Q: A phenylalanine sits among aliphatic side chains on the strands of our target, ATP synthase subunit delta from Bacteroidota. What does such a surface ask of a 94-residue minibinder?

The target is: MNTARIAVRYAKALFDLALEKNAVNGVYRDMKNISLLCTMDEVKSVISNPVIPLQKRKDAIIALAGDGADKLTINFIDLIFTHGRGEYLAAAARNFMDLTRRHRGIRQVTLTTAVPVSGEMKREMAALLDDQDPGKIEFNEQTDKSIIGGFILRVDDSYIDASVRNRLNRFRKEFSLAGYAE

The starting binder is: MLSKEDFKETMEILKDFANYAREKGGDKLMLLIVRLAGRVLVEQYEKSLSKEEIKEVEEFAKLLEEFEKDLEEDKKMEKEVKKEIENGVGEKKN

A model of the two together, with the target as the first chain:
């Protein structure tokens, strides 16, 4: 399991618990503060410095979180350092904030193809997505002949352009740059 | 319309995206979407699949199985971490 995946798992665990305890707003505020603190070089050095005893690193971060921090936040900080994963704290805080925003909104999924997807495929896709998270996913299928072939996939803020058009545009740009290099 | 070369290249891009999603901690929705995109690609390739193309589809399917296993492991970790946060680390009663 790599660094990004670990941070997401810690954030998801905290988020699920905060949701269950009706503490999401308070923990969100704490995670925002922690993410800002973790941009400071002084805080980064405390988190990652192996010469500083584990308990002192935990105590320092907990103190910086402040007196008003939610108990779940305090327990989370304590746990992540006890697991030897204090370096993931900033990423976990950012992922918690992302999870909160996604929970409050409908997730958007768009698939763009050069020719229409069959009606049977569309119905099957819509049914599978709704089963995954009923009423929380908006699926849009689009046809755009200008992409020539392949697909464009967008999930919330993320996308991949695997279209023939994109590959052709990359080749054109590379050819122009090579000409300039001469 | 997809040529053989376009099919292979598009499938490679889809595999790369699936691996990227795994590395970034993608969720079950992302796995479902990548799987469905693969099915769309095969549907829009109007030709019978060659032995080589079948092998490429099988490799993609194996990658999705690995992605699914990652999600199962992640779910177990999430449950364990959630319990530990709830109970509090190191607290003792007198």
């Amino acid at each position: 399991m790599n660094t990004a995946r670990i941070a997401v798992r810690y954030a998801k665990a905290l988020f699920d618990l905060a949701l269950e305890k009706n503490a999401v707003n308070g923990v969100y505020r704490d995670m925002k503060n922690i993410s800002l603190l973790c941009t400071m070089d002084e805080v980064k050095s405390v988190i990652s410095n192996p010469v500083i005893p584990l308990q002192k690193r935990k105590d320092a971060i907990i103190a910086l979180a402040g007196d008003g921090a939610d108990k779940l936040t305090i327990n989370f900080i304590d746990l992540i350092f006890t697991h030897g994963r204090g370096e993931y704290l900033a990423a976990a805080a950012r992922n918690f904030m992302d999870l909160t925003r996604r929970h409050r909104g409908i997730r958007q999924v768009t698939l763009t193809t050069a020719v229409p997807v069959s009606g049977e495929m569309k119905r099957e896709m819509a049914a599978l997505l709704d089963d995954q998270d009923p009423g929380k996913i908006e699926f849009n299928e689009q046809t755009d002949k200008s992409i020539i072939g392949g697909f464009i996939l967008r999930v919330d803020d993320s996308y991949i352009d695997a279209s023939v058009r994109n590959r052709l545009n990359r080749f054109r740009k590379e050819f122009s740059l090579a000409g300039y290099a001469e | 319309m997809l040529s053989k070369e376009d099919f292979k290249e598009t499938m490679e891009i889809l595999k790369d995206f699936a691996n990227y999603a795994r590395e970034k901690g993608g969720d079950k929705l992302m796995l479902l979407i990548v799987r469905l995109a693969g099915r769309v690609l095969v549907e829009q390739y109007e030709k019978s699949l060659s032995k080589e193309e079948i092998k490429e589809v099988e490799e993609f399917a194996k990658l999705l199985e690995e992605f699914e296993k990652d999600l199962e492991e992640d779910k177990k970790m999430e449950k364990e971490v959630k319990k530990e946060i709830e109970n509090g680390v190191g607290e003792k009663k007198n």

A: The binder's first helix lies against that residue, target Phe151. Its second meets strands and a neighbouring helix, and its third runs along the target's helical region. All structures and outcomes here are computed, with each verdict resting on a model's rating of the interface instead of an experiment.

Q: The first candidate changes binder Ala21 to Gln and Leu36 to Tyr. What happens?

A: The pair is a predicted gain and becomes the running best. In helix 2, Leu36 touches only target Met125, whereas Tyr36 also reaches Leu111, Met121 and Phe139 and hydrogen-bonds to Glu141. Gln21, in helix 1, just grazes target Ser158. Tyrosine seems suited to a greasy pocket with a polar rim, though neither substitution is tested alone.

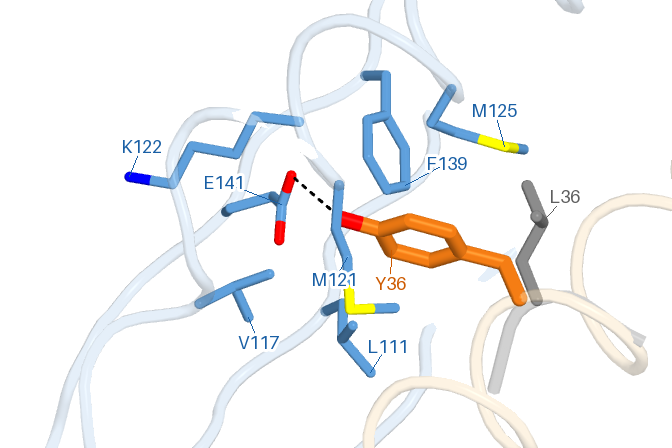
Leu36 to Tyr, old side chain gray and new orange, with target residues including Leu111, Met125, Phe139 and Glu141 in blue. Here and below, any dashes link polar atoms that lie close in one sampled model; the description keeps to bonds found in a majority of the models.

Q: What about Lys28 to Arg, in helix 2?

A: It is predicted to be neutral, so Lys28 stays. Either long, positive side chain rests against target Gln132.

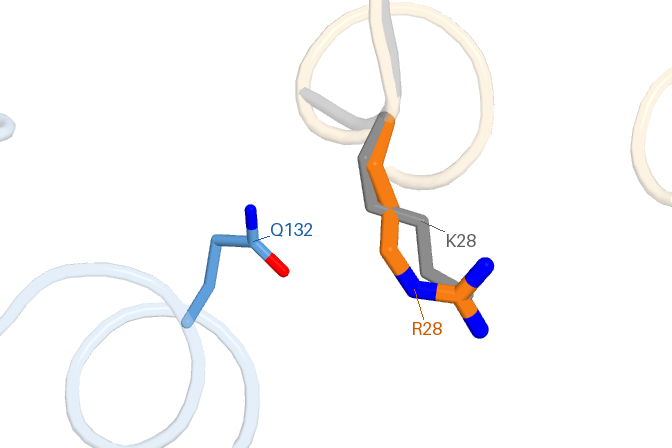
Lys28 to Arg, beside target Gln132.

Q: And Ile13 to Met with Leu29 to Ile?

A: This candidate is level by the score and is not kept. Met13, in helix 1, retains the contacts with target Ile160 and Ala162. Ile29, in helix 2, adds target Leu129 and Gln132 to Arg107 and Ile137, but binder Ile33 loses target Met125 and Phe139, perhaps an even trade.

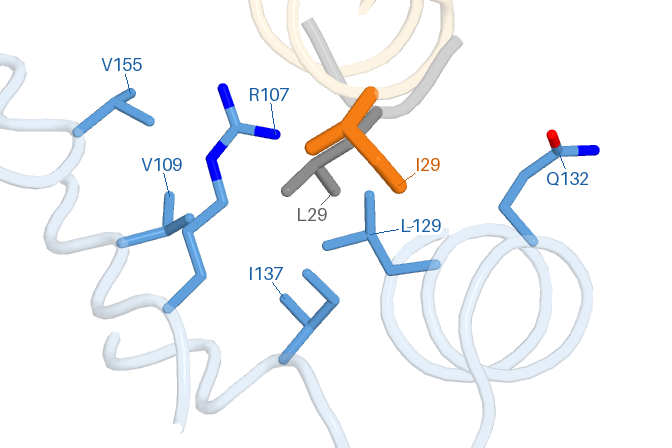
Leu29 to Ile, with target Arg107, Leu129, Gln132 and Ile137.

Q: How does Leu29 to Gln fare alongside Ile85 to Leu?

A: Together they are expected to reduce affinity, and both are dropped. Gln29 hydrogen-bonds to target Arg107 but gives up leucine's packing against it and Ile137. In helix 3, Leu85 stays among target Leu14, Leu17 and Phe76 and gains Leu79, yet loses Ala13 and a backbone hydrogen bond to Asn75. Either substitution could be responsible.

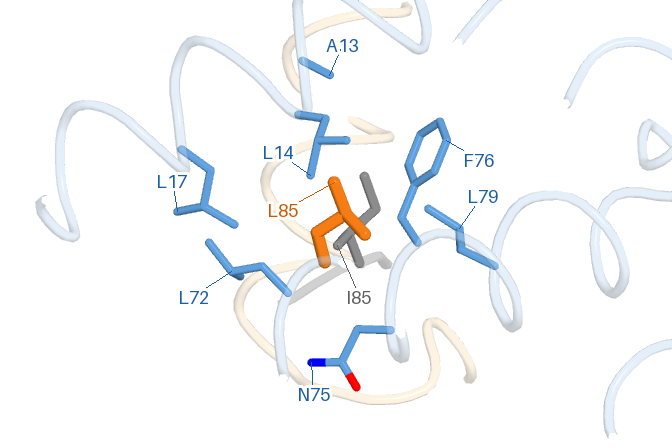
Ile85 to Leu, with target Leu14, Leu17, Asn75, Phe76 and Leu79.

Q: What follows from Glu73 to Arg and Glu78 to Lys, both in helix 3?

A: Predicted binding is about the same, and the glutamates remain. Position 73 loses its salt bridge to target Arg5, as does binder Asp70. Position 78 exchanges a bridge to target Arg9 for one to Asp16, formerly a like-charged neighbour, which may compensate.

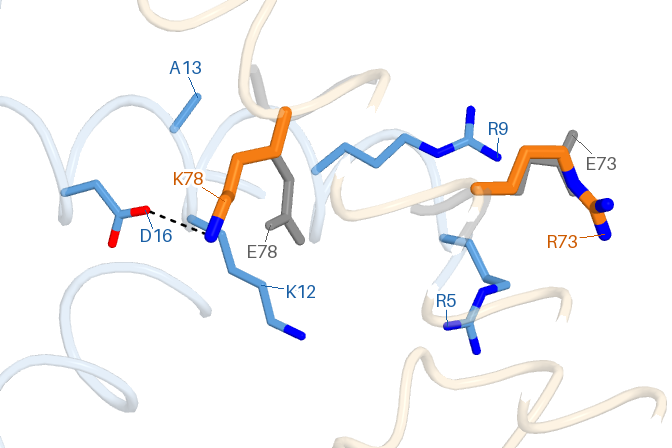
Glu73 to Arg and Glu78 to Lys, with target Arg5, Arg9, Lys12 and Asp16.

Q: And Glu46 to Gly, in a loop?

A: It is predicted to be beneficial and joins the running best. Neither residue makes lasting contact with the target, and the contacts do not explain the result. Glycine may let the loop adopt a more suitable shape.

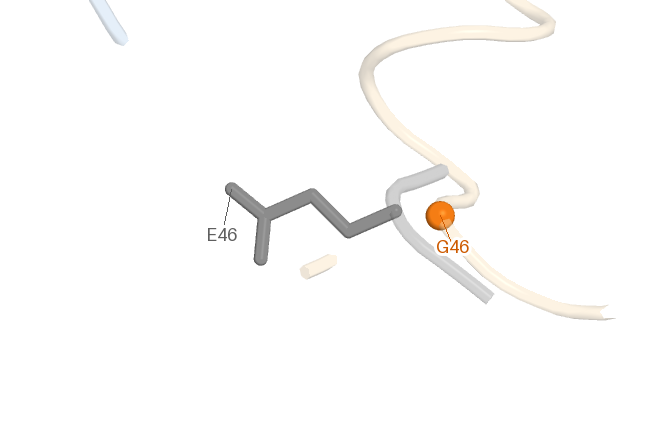
Glu46 to Gly, with no target residue near enough to draw.

Q: What do Thr10 to Asn and Phe17 to Tyr do in helix 1?

A: They are predicted to diminish binding and are left behind. Asn10 trades contact with target Phe151 and a hydrogen bond to Arg167 for contact with Ala162 and a bond to its backbone. Tyr17 keeps target Ile160 and adds a hydrogen bond to Ser158. The new polar bonds may not repay the cost of shedding water and leaving Phe151, but the two effects cannot be separated.

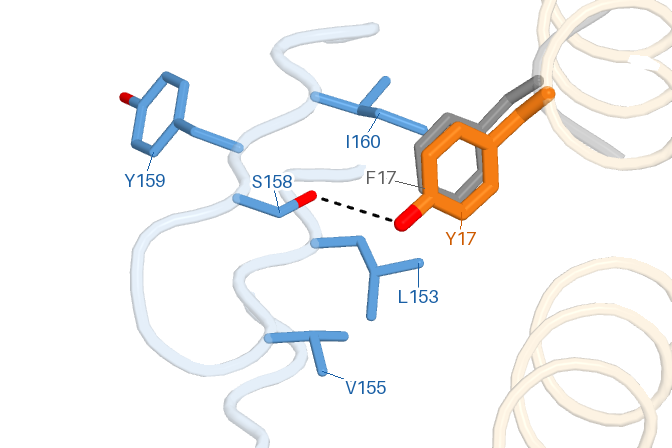
Phe17 to Tyr, with target Leu153, Ser158 and Ile160.

Q: How about Val81 to Ile, in helix 3?

A: Affinity is expected to hold steady, so valine stays. Both residues lie against target Tyr10 and Ala13, and the extra carbon finds no new partner.

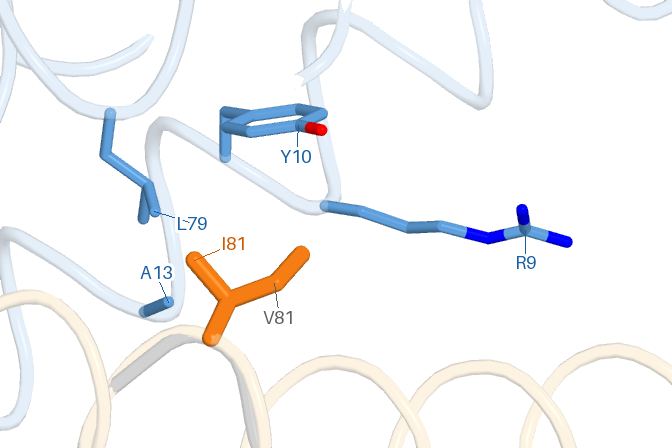
Val81 to Ile, with target Arg9, Tyr10, Ala13 and Leu79.

Q: And Ala37 to Ile, in helix 2?

A: This substitution is expected to enhance affinity and is carried forward. Alanine reaches only target Phe151, while isoleucine also meets Leu111 and Leu153. The larger, branched side chain probably fills space left over these hydrophobic strands. Binder Phe17 also picks up target Leu153 and Ser158.

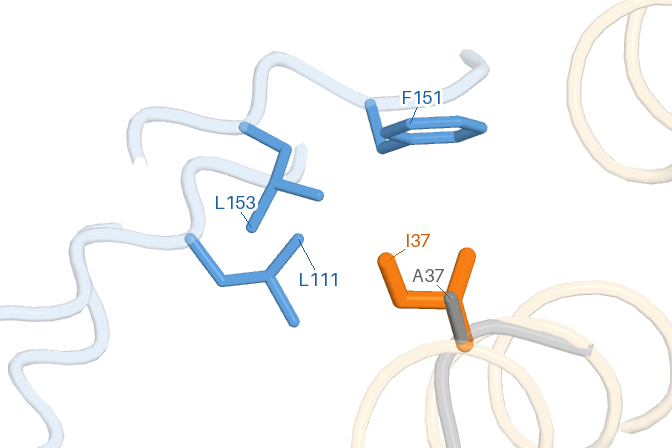
Ala37 to Ile, with target Leu111, Phe151 and Leu153.

Q: What comes of Glu84 to Leu, in helix 3?

A: It roughly ties with the running best by the score and is set aside. Leucine keeps the contact with target Leu79 but loses the hydrogen bond to His83, suggesting that this bond is dispensable.

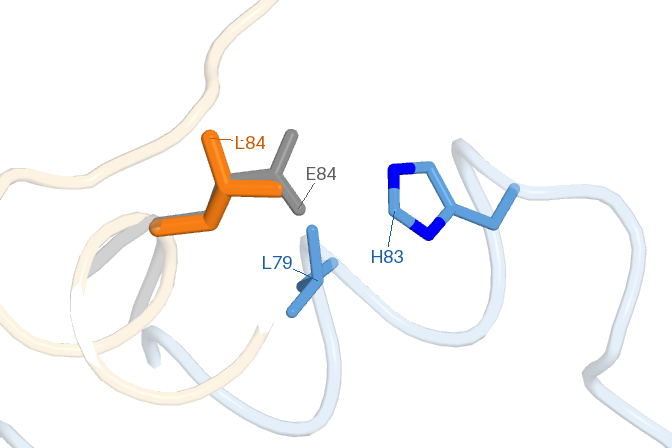
Glu84 to Leu, with target Leu79 and His83.

Q: And Tyr45 to Val?

A: The prediction is neutral, and Tyr45 remains. At this end of helix 2, neither side chain consistently touches the target.

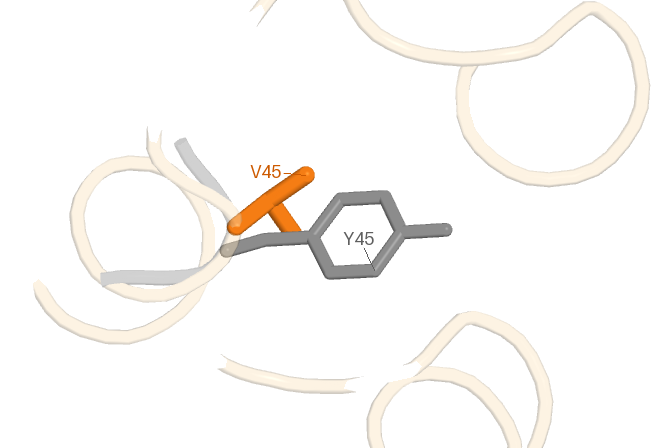
Tyr45 to Val, with no target residue within drawing range.

Q: What does Val81 to Ile do now that Ile37 is present?

A: Again there is no predicted gain or loss, and it is not adopted. Ile81 adds target Arg9 to Tyr10 and Ala13, while binder Glu78 loses its salt bridge to that arginine.

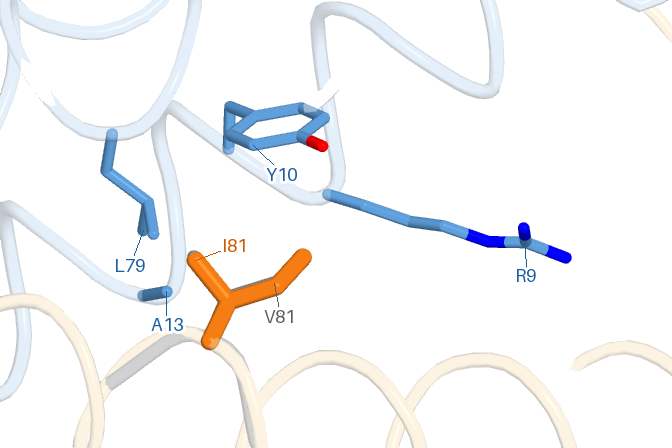
Val81 to Ile, near target Arg9, Tyr10 and Ala13.

Q: How about Tyr36 to Glu?

A: That is a large predicted loss, so Tyr36 stays. Glutamate keeps target Met121 and shifts toward Val117 and Ser118, hydrogen-bonding to the serine, but abandons Leu111, Met125, Phe139 and Glu141. A carboxylate is costly to bury and would probably be repelled by Glu141. As the only substitution here, it shows how much the prediction depends on this position.

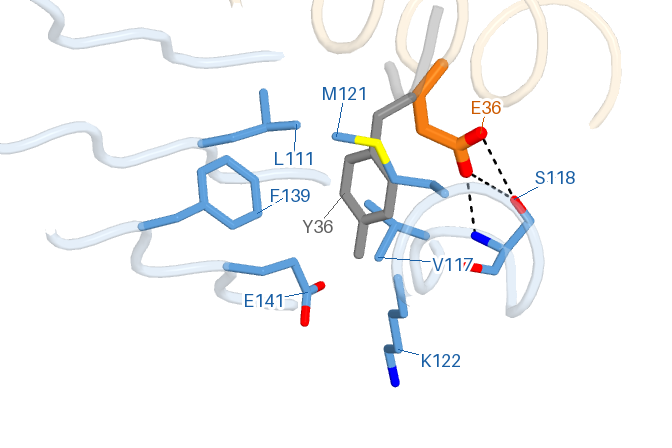
Tyr36 to Glu, with target Leu111, Ser118, Met121, Phe139 and Glu141.

Q: What if Lys24 to Met accompanies Val81 to Ile?

A: The pair is predicted to be neutral, and neither is retained. In helix 1, Lys24 only brushes target Ala4, Arg5 and Val8, whereas methionine settles against Ala4. Ile81 again reaches target Arg9 as binder Glu78 loses its bridge.

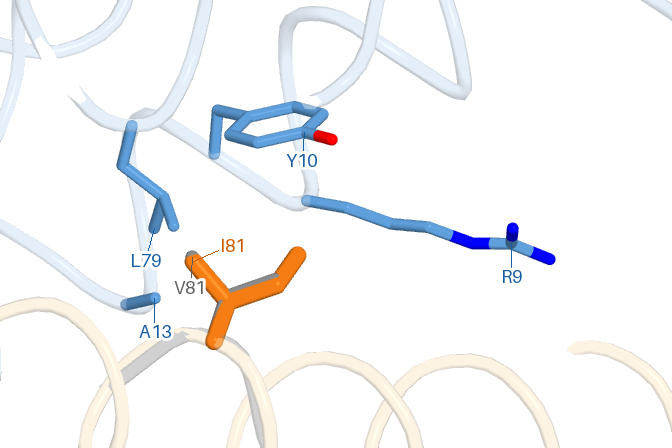
Val81 to Ile, alongside target Arg9, Tyr10, Ala13 and Leu79.

Q: And Val40 to Phe, in helix 2?

A: It is neither superior nor inferior by the score, leaving valine in place. The ring keeps target Val117 and swaps Met121 for Thr113 and Val115, so the added bulk seems to relocate the packing without improving it.

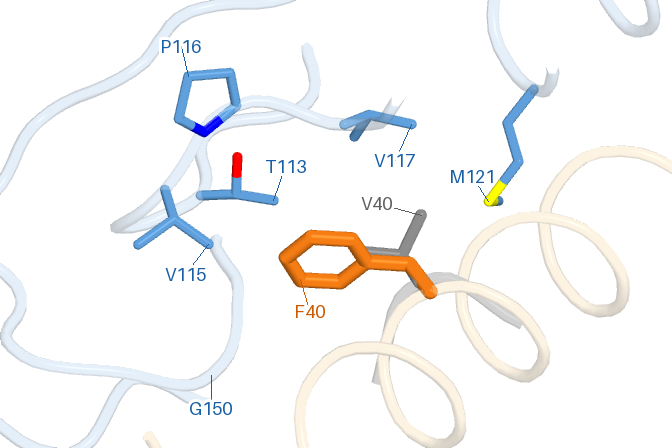
Val40 to Phe, with target Thr113, Val115, Val117 and Met121.

Q: What about Asp6 to Ser, in helix 1?

A: Modelled binding hardly moves, and Asp6 stays. Aspartate lies against target Val164 and forms a salt bridge with Arg167, while serine merely skims both. The bridge apparently adds little, perhaps because binder Glu9 also pairs with Arg167.

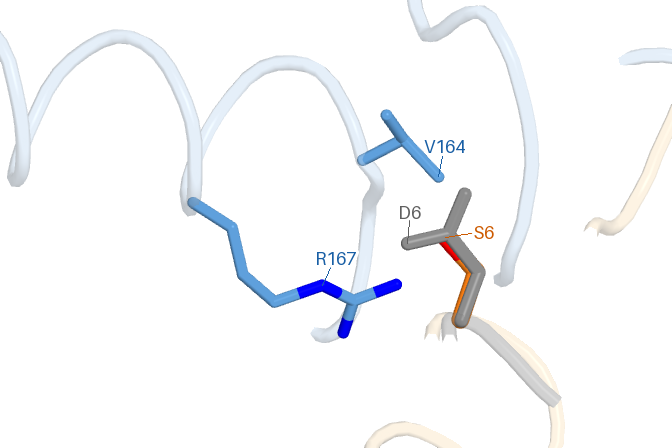
Asp6 to Ser, with target Val164 and Arg167.

Q: Which design is best overall?

A: The one carrying Ala21 to Gln, Leu36 to Tyr, Ala37 to Ile and Glu46 to Gly. It is far superior to the start by the score, and its interface is predicted with confidence.

Its sequence is: MLSKEDFKETMEILKDFANYQREKGGDKLMLLIVRYIGRVLVEQYGKSLSKEEIKEVEEFAKLLEEFEKDLEEDKKMEKEVKKEIENGVGEKKN

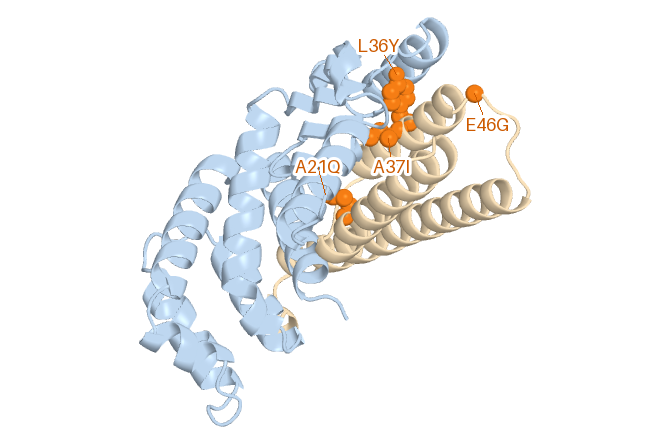
The final complex, target pale blue and binder pale orange, with side chains that differ from the start as orange spheres.

Q: So what does this target want from a binder?

A: The predictions favor hydrophobic packing from helix 2 onto the target's strands. Binder position 36 suits an aromatic ring with a hydroxyl for target Glu141, and position 37 a branched aliphatic side chain against target Leu111, Phe151 and Leu153. Away from the interface, they favor glycine at 46.

Binder Thr10, Phe17, Leu29 and Ile85 supply further packing and look worth keeping, although that evidence comes from paired substitutions. The acidic residues of helix 3 pair with target Arg5 and Arg9, but reversing the charges at 73 and 78 together is tolerated. Extra bulk at 40 or 81 brings no predicted benefit.

Above all, the predictions argue against an acidic residue at 36 and, more tentatively, against trading hydrophobic contact for hydrogen bonds at 10 and 29.